Reshaping a minibinder against a DUF86 domain-containing protein

The surface covered by the binder was mostly helical, a patch of leucine, isoleucine and alanine bordered by asparagines and basic side chains. It belonged to a DUF86 domain-containing protein from Streptosporangiaceae.

Target sequence: MQREGLYLVDIVEAARKIASYLEGVSPEVWAADSMRRDAVIWQLSIIGEAVGGISEETRDVTPQIPWKLIRGLRNNVVHRYFSVDWKIVHTAATVNVPELERQVRDLLQRAHPDLFKRLEQQESRESIDSSDVGPTDSSPDTDLH

The starting minibinder had 75 residues: QTALERFIELNFPLAARASPGLSEEKVKEQLQVLFMMAVAADEDDDDDDDDDDDEDDLVARISEEVQSWFRSLLQ

The predicted pose of the binder on its target:
């Protein structure tokens, strides 16, 4: 059970990285950016491996999560690299992967609440570090000449 | 008409219902992705028998998987 929870964390973390890599990135920019494509592909491979570790019991009680189809996404990108349509992969990465993230977070919260709390705590530290919004006192009465 | 094109035509109404915020073009792109994913999903089970039937049987099999998922989302 704890091993499966770590696979679920891996899925969420990889999905967040994909969202970050594609934020504001159109299909046309994506199609021309081989480095970004490779980064997204690597994260999809991580998701595919983690999905392979999910138990049948968990799959049976989560029919809204398309475990088999997500594994197929990784297989398509890894095994059919030269025949895949990269605009279609962009659609999967911007539509299906964020939905997978939301569903897996819900599962993680219900089935592995300690790991879920650690994950949210880690994400809060990351958000604070990137946005650095300490309280500021912008007082105009310090304006002298 | 390719198996992909037949799959898209067959499954568009349900997919559009399951994804009401998407444009028609995006729904069709989603269906392309789902078809590609479903075809590749069987590759993990290639230890066994492996008769790939004609394209009509492929479309029907993949449609059952995708429609089952869409129906679970619409509950």

Its second helix lay across the patch, while its third reached target Lys68 and the loop around target Pro63. Every gain, loss and neutral effect here, like every structure, was computed rather than measured. Each round altered the best design so far, called the baseline, and changes were carried forward only when they improved on it.

1. Binder Met36, in the second helix, was changed to Leu. The methionine had rested against target Asn76 and made a backbone hydrogen bond to it. This change was predicted to disfavor binding. No reliable complex emerged, so the cause could not be traced.

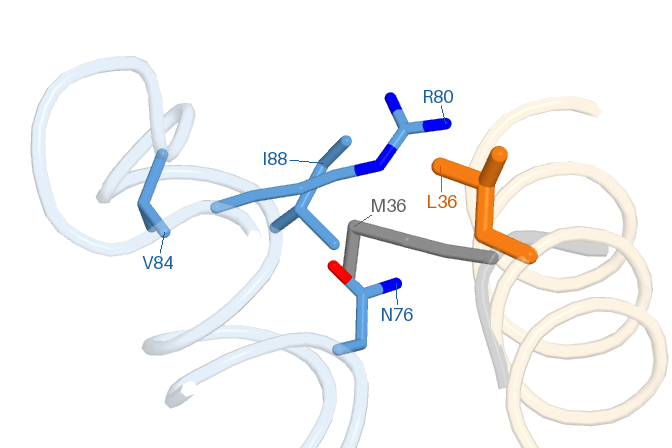
Binder Met36 (gray) to Leu (orange), with target Asn76, Arg80, Val84 and Ile88 in blue. In every panel, a dashed line is a polar contact in that particular model; the description keeps to bonds found in a majority of the models.

2. Binder Leu34 to Phe was paired with Asp44 to Gln. The leucine had grazed target Leu69 and Asn96, while the aspartate had a salt bridge to target Arg71 and a hydrogen bond to Asn75. The mutations compromised predicted affinity. The binder's placement became uncertain, and the lost charge was one possible cause.

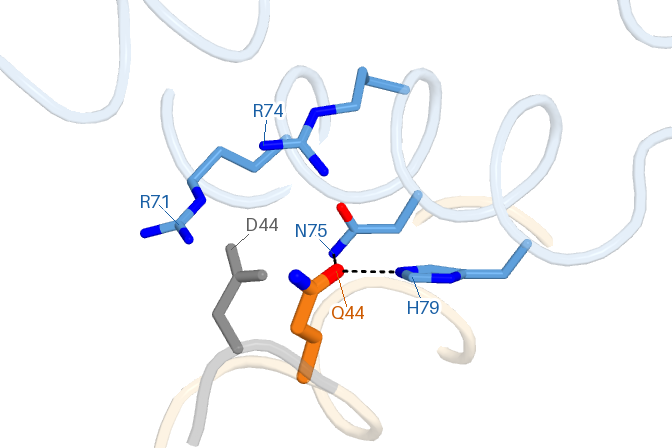
Binder Asp44 to Gln, beside target Arg71 and Asn75.

3. In the binder's second helix, Val33 went to Ile and Ala40 to Gln. The valine had sat on target Ile88, Thr91 and Ala92, the alanine on target Gly72, Asn75 and Asn76. The pair likely made a looser binder than the baseline, by prediction. There was no dependable model to inspect, though either larger side chain might have crowded its site.

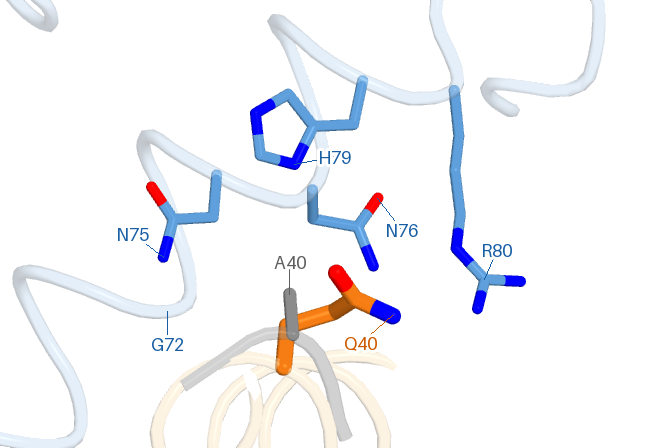
Binder Ala40 to Gln, with target Gly72, Asn75 and Asn76.

4. Binder Met36 to Ala shortened the side chain lying against target Asn76. The change was computed to disfavor binding. The complex was poorly defined, but a methyl group plausibly offered too little surface for packing.

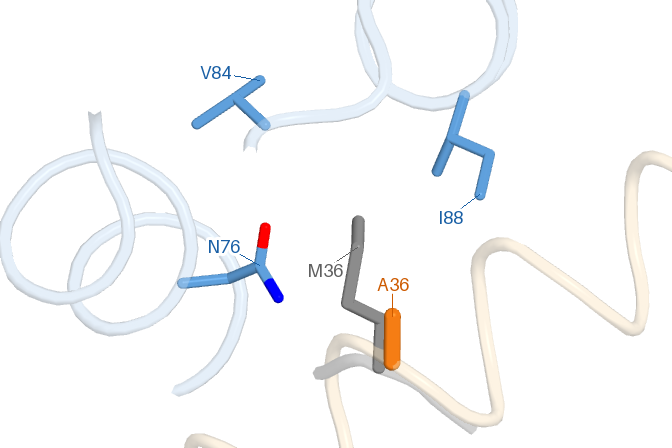
Binder Met36 to Ala, near target Asn76, Val84 and Ile88.

5. Binder Glu65, a third-helix residue salt-bridged to target Lys68, became Trp. The mutation compromised modelled affinity. No trustworthy arrangement was found, but a bulky, neutral indole could not have kept that charge pair, which probably mattered.

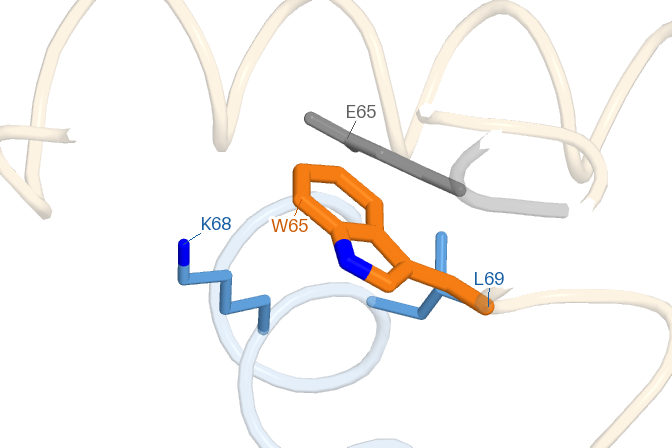
Binder Glu65 to Trp, beside target Lys68 and Leu69.

6. Binder Met37 to Phe came with Leu73 to Ala. The methionine had nestled against target Leu69, Ile70 and Leu73, whereas the binder's own Leu73 had only brushed target Gln64 and Gln103. The predicted result was a looser binder. Its position was unresolved, though a rigid ring may have fitted the patch less well than a flexible chain.

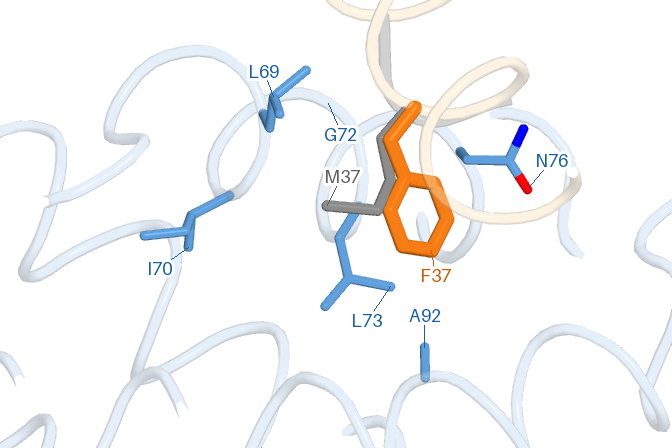
Binder Met37 to Phe, among target Leu69, Ile70 and Leu73.

7. Binder Glu43 to Leu and Asp44 to Glu altered the acids paired with target Arg80 and Arg71, respectively. Together they were expected to disfavor binding. Without a credible complex, removing one charge could not be told apart from displacing the other.

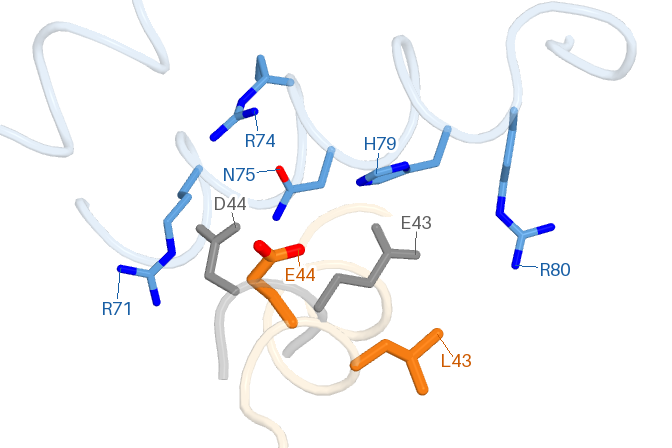
Binder Glu43 to Leu and Asp44 to Glu, with target Arg71, Asn75 and Arg80.

8. The binder took Leu22 to Met, Glu29 to Leu, Gln32 to Met and Glu43 to Asp. Its loop residue Leu22 had no lasting partner, Glu29 had skimmed target Thr91, Gln32 had leaned on target Ile88, and Glu43 had paired with target Arg80. These mutations severely compromised predicted affinity. No clear binding mode remained, and no single change could be blamed.

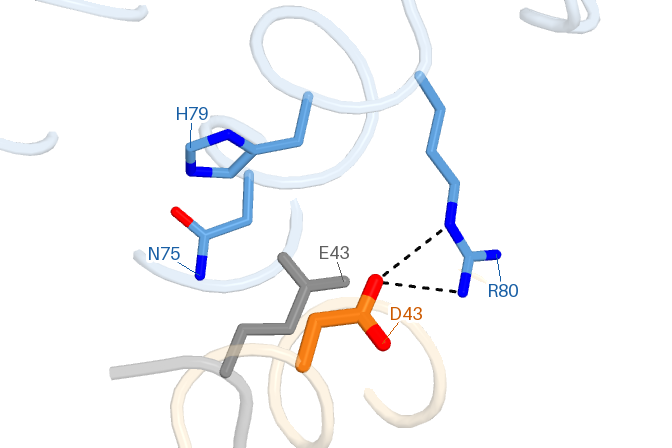
Binder Glu43 to Asp, near target His79 and Arg80.

9. Binder Glu29 to Gln, Gln32 to Tyr, Ala41 to Gln and Leu73 to Lys came together. Binder Gln32 and Ala41 had contacted target Ile88 and Lys68, while the other two were peripheral. The calculation pointed to a looser binder than the baseline. It gave no firm placement from which to read a cause.

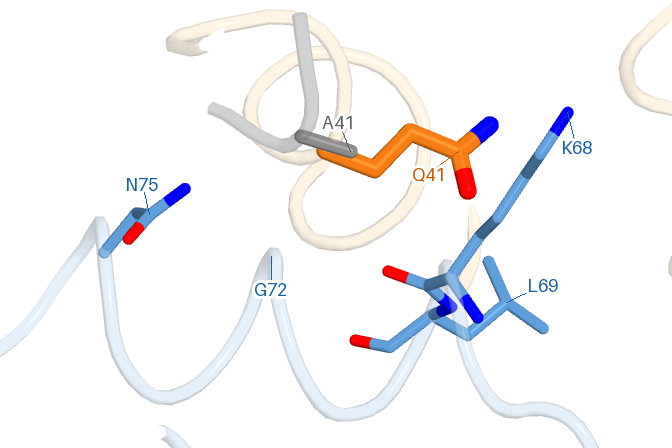
Binder Ala41 to Gln, with target Lys68, Leu69 and Gly72.

10. Binder Ser72, in the third helix, went to His. The serine had hydrogen-bonded to the backbone of target Pro63 and touched Gln64. The change was predicted to favor binding, and it entered the baseline. The histidine lay against target Pro63, and binder Glu43 gained a hydrogen bond to target His79. Ring packing may have been worth more than the serine's bond, for which water would compete.

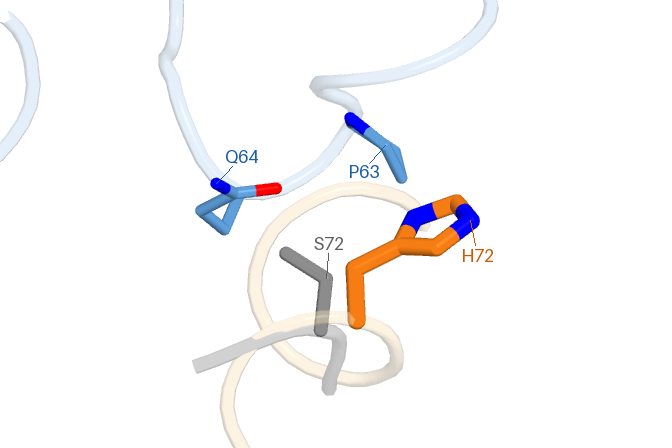
Binder Ser72 to His, beside target Pro63 and Gln64.

11. Binder Ser19 to Arg, in a loop, accompanied Glu24 to Pro, early in the second helix. Neither original residue had a persistent contact with the target. The mutations greatly boosted computed affinity, and both were kept. The arginine formed a salt bridge with target Glu99, and binder Gln30 gained a hydrogen bond to target Asn96. The new charge pair was an attractive explanation, but the proline, though it had no target partner, might have helped by stiffening the start of the helix.

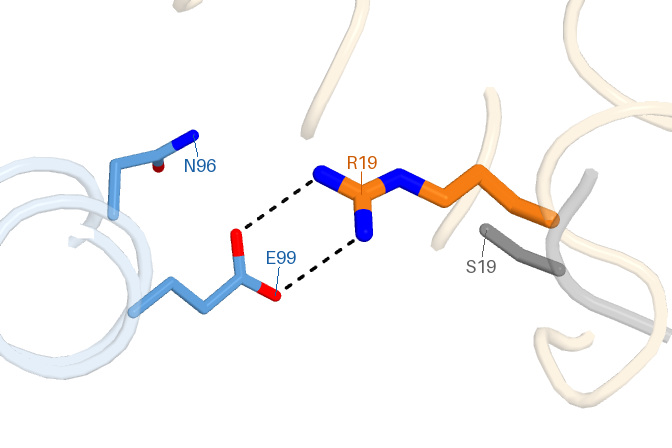
Binder Ser19 to Arg, with target Asn96 and Glu99.

12. Binder Met37 and Leu73 both went to Phe. In this baseline the methionine met target Leu69, Leu73 and Asn96, and the leucine just reached target Gln64. The modelled binder was far looser. Binder Phe37 touched target Leu69, Gly72, Leu73, Asn76 and Ala92, while binder Phe73 stayed marginal. Those contacts did not explain the loss, but they showed that touching more residues need not mean a better fit.

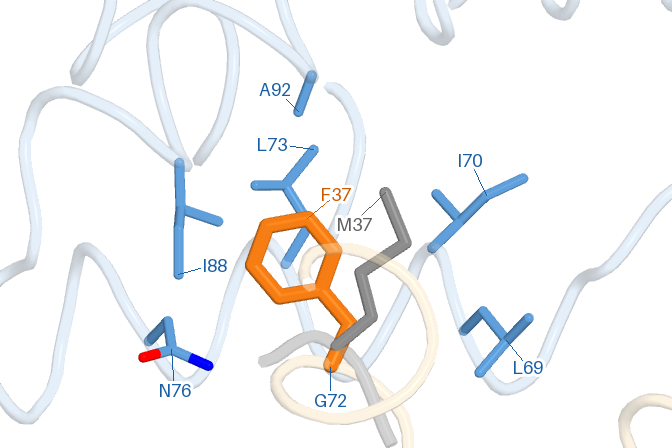
Binder Met37 to Phe, among target Leu69, Gly72, Leu73, Asn76 and Ala92.

13. Binder Met36, by now contacting target Asn76, Ile88 and Val89, became Glu. The change was predicted to disfavor binding strongly. Of those partners only Ile88 remained, and the backbone hydrogen bond to target Asn76 disappeared. A carboxylate was probably costly to strip of water in such nonpolar surroundings.

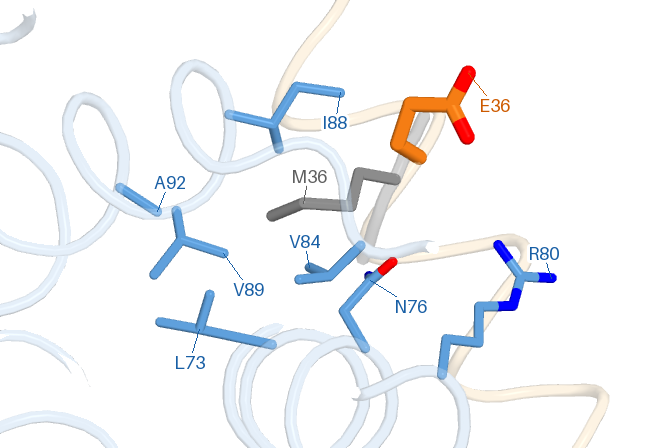
Binder Met36 to Glu, near target Asn76, Ile88 and Val89.

14. Binder Ala40 to Arg was combined with His72 to Tyr. The alanine had sat against target Gly72, Asn75 and Asn76, the histidine against target Pro63. The mutations lowered predicted affinity. Tyrosine preserved the proline contact, and arginine kept the backbone hydrogen bond to target Asn75 but approached target Arg80. Repulsion seemed the likelier cause, although it was not isolated.

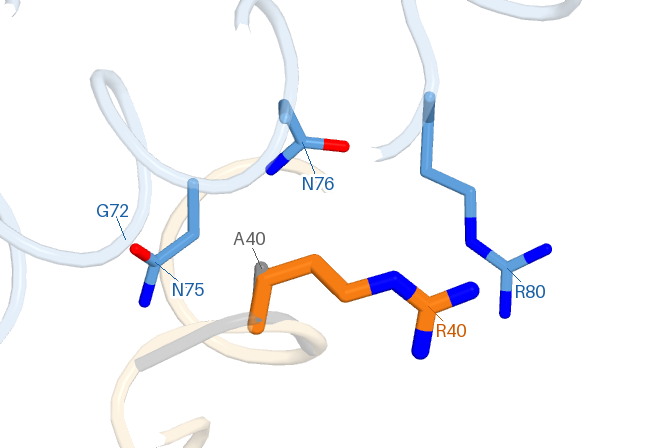
Binder Ala40 to Arg, with target Gly72, Asn75, Asn76 and Arg80.

15. In the binder's third helix, Glu65 went to Arg and Leu73 to Gln. The glutamate had engaged target Lys68 and Leu69, and the leucine had grazed target Gln64. The design was expected to bind more loosely than the baseline. The arginine retained only target Leu69, suggesting that the salt bridge to the lysine was missed.

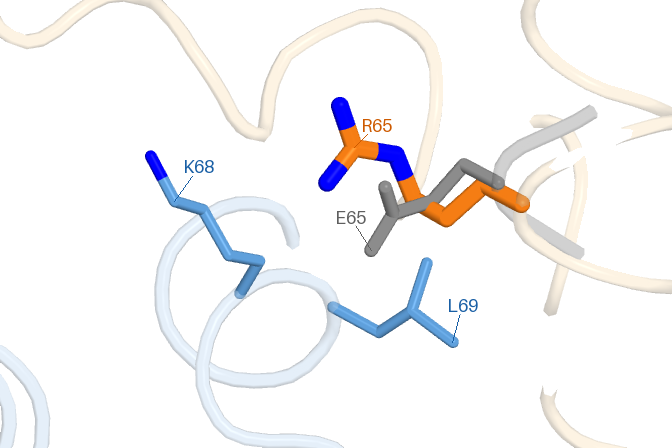
Binder Glu65 to Arg, beside target Lys68 and Leu69.

16. The binder received Gln32 to His, Ala41 to Asp, Glu43 to Arg and Glu65 to Asp. Its Gln32 had touched target Ile88, its Glu43 target Arg80, and the other two target Lys68. The set was computed to disfavor binding heavily. Binder Asp41 and Asp65 made salt bridges to target Arg71 and Lys68, but binder Arg43 found no stable partner and Ala40 lost its backbone bond to target Asn75. Those losses may have outweighed the added bridge.

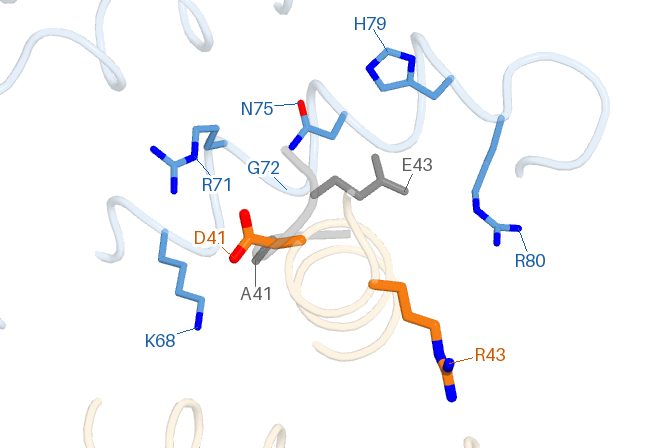
Binder Ala41 to Asp and Glu43 to Arg, with target Lys68, Arg71, Asn75 and Arg80.

17. Binder Gln32, which leaned on target Ile88, went to His on its own. The mutation left predicted affinity about the same and was not retained. Histidine made the same contact, so the previous round's loss probably arose from its companions.

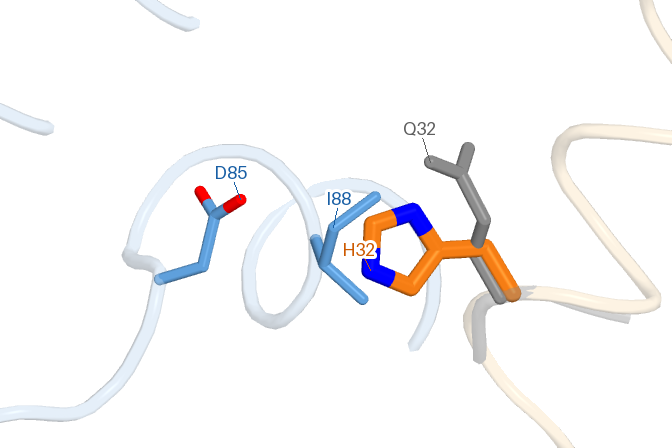
Binder Gln32 to His, near target Asp85 and Ile88.

18. Binder Arg19 to Gln, Glu29 to Arg, Val33 to Leu and Glu65 to Leu were applied together. Binder Arg19 and Glu65 had bridged to target Glu99 and Lys68, Glu29 had hydrogen-bonded to target Thr91, and Val33 had covered target Ile88, Thr91 and Ala92. The prediction was a much looser binder. It could not be placed reliably, perhaps because both salt bridges were removed at once.

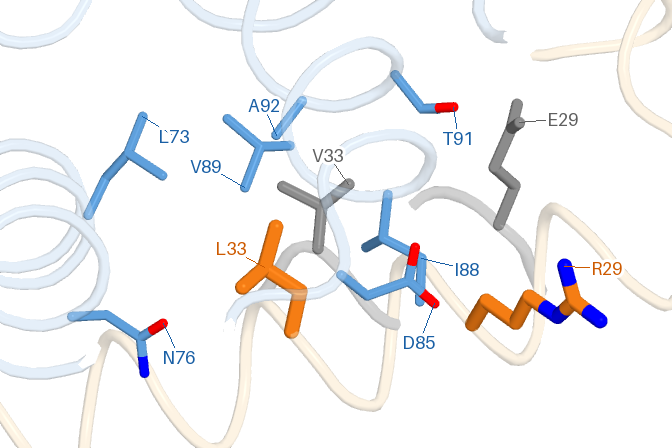
Binder Val33 to Leu and Glu29 to Arg, with target Ile88, Thr91 and Ala92.

19. The binder took Glu29 to Asp, Met36 to Leu, Ala40 to Gly and Glu65 to Asp. On the target, the old residues had met, in order, Thr91; Asn76, Ile88 and Val89; Gly72, Asn75 and Asn76; and Lys68 and Leu69. The changes were predicted to favor binding and joined the baseline. Binder Leu36 settled against target Leu73, Asn76, Val84 and Ile88, while binder Asp29 let go of the target. Binder Gly40 kept the backbone bond to target Asn75, and Asp65 the bridge to target Lys68. Binder Asp44 regained target Arg71 and Asn75, and binder Asp45 paired with target Lys68. Glycine may have let these acids approach more closely, but no change could be credited alone. Leucine had fared worse by itself in round 1, so its value may have depended on its surroundings.

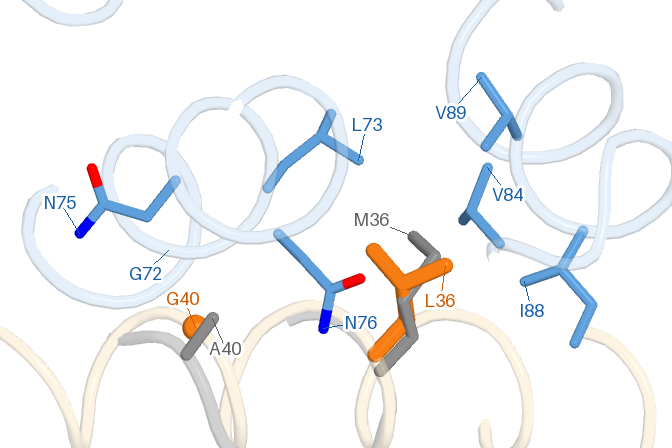
Binder Met36 to Leu and Ala40 to Gly, with target Leu73, Asn75, Asn76, Val84 and Ile88.

The best design came from round 19 and was predicted to bind far better than the start, with a confidently modelled interface. It carried Ser19 to Arg, Glu24 to Pro, Glu29 to Asp, Met36 to Leu, Ala40 to Gly, Glu65 to Asp and Ser72 to His.

Final sequence: QTALERFIELNFPLAARARPGLSPEKVKDQLQVLFLMAVGADEDDDDDDDDDDDEDDLVARISEDVQSWFRHLLQ

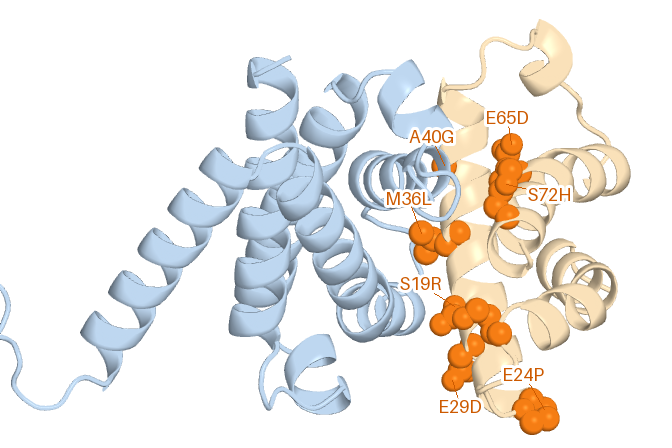
The final complex, with the target pale blue, the binder pale orange and side chains differing from the start as orange spheres.

The predictions favored a nonpolar center of moderate size, with binder Val33, Leu36 and Met37 covering target Leu69, Leu73, Val84, Ile88 and Ala92, and a very small residue at binder position 40 bonded through the backbone to target Asn75. Around that center they favored complementary charge: acids at binder positions 43, 44, 45 and 65 for target Arg80, Arg71 and Lys68, and arginine at binder position 19 for target Glu99. Binder Gln30 supplied a hydrogen bond to target Asn96, and the rings of binder Trp69 and His72 covered the target loop from Pro63 to Pro66. Binder position 32 accepted Gln or His.

The clearest things to avoid in the binder, each tested alone, were Glu or Ala at position 36 and Trp at 65. Combined changes also argued, less directly, against Phe at 37, long side chains at 40, and removing or reversing the charges that faced the target's basic rim.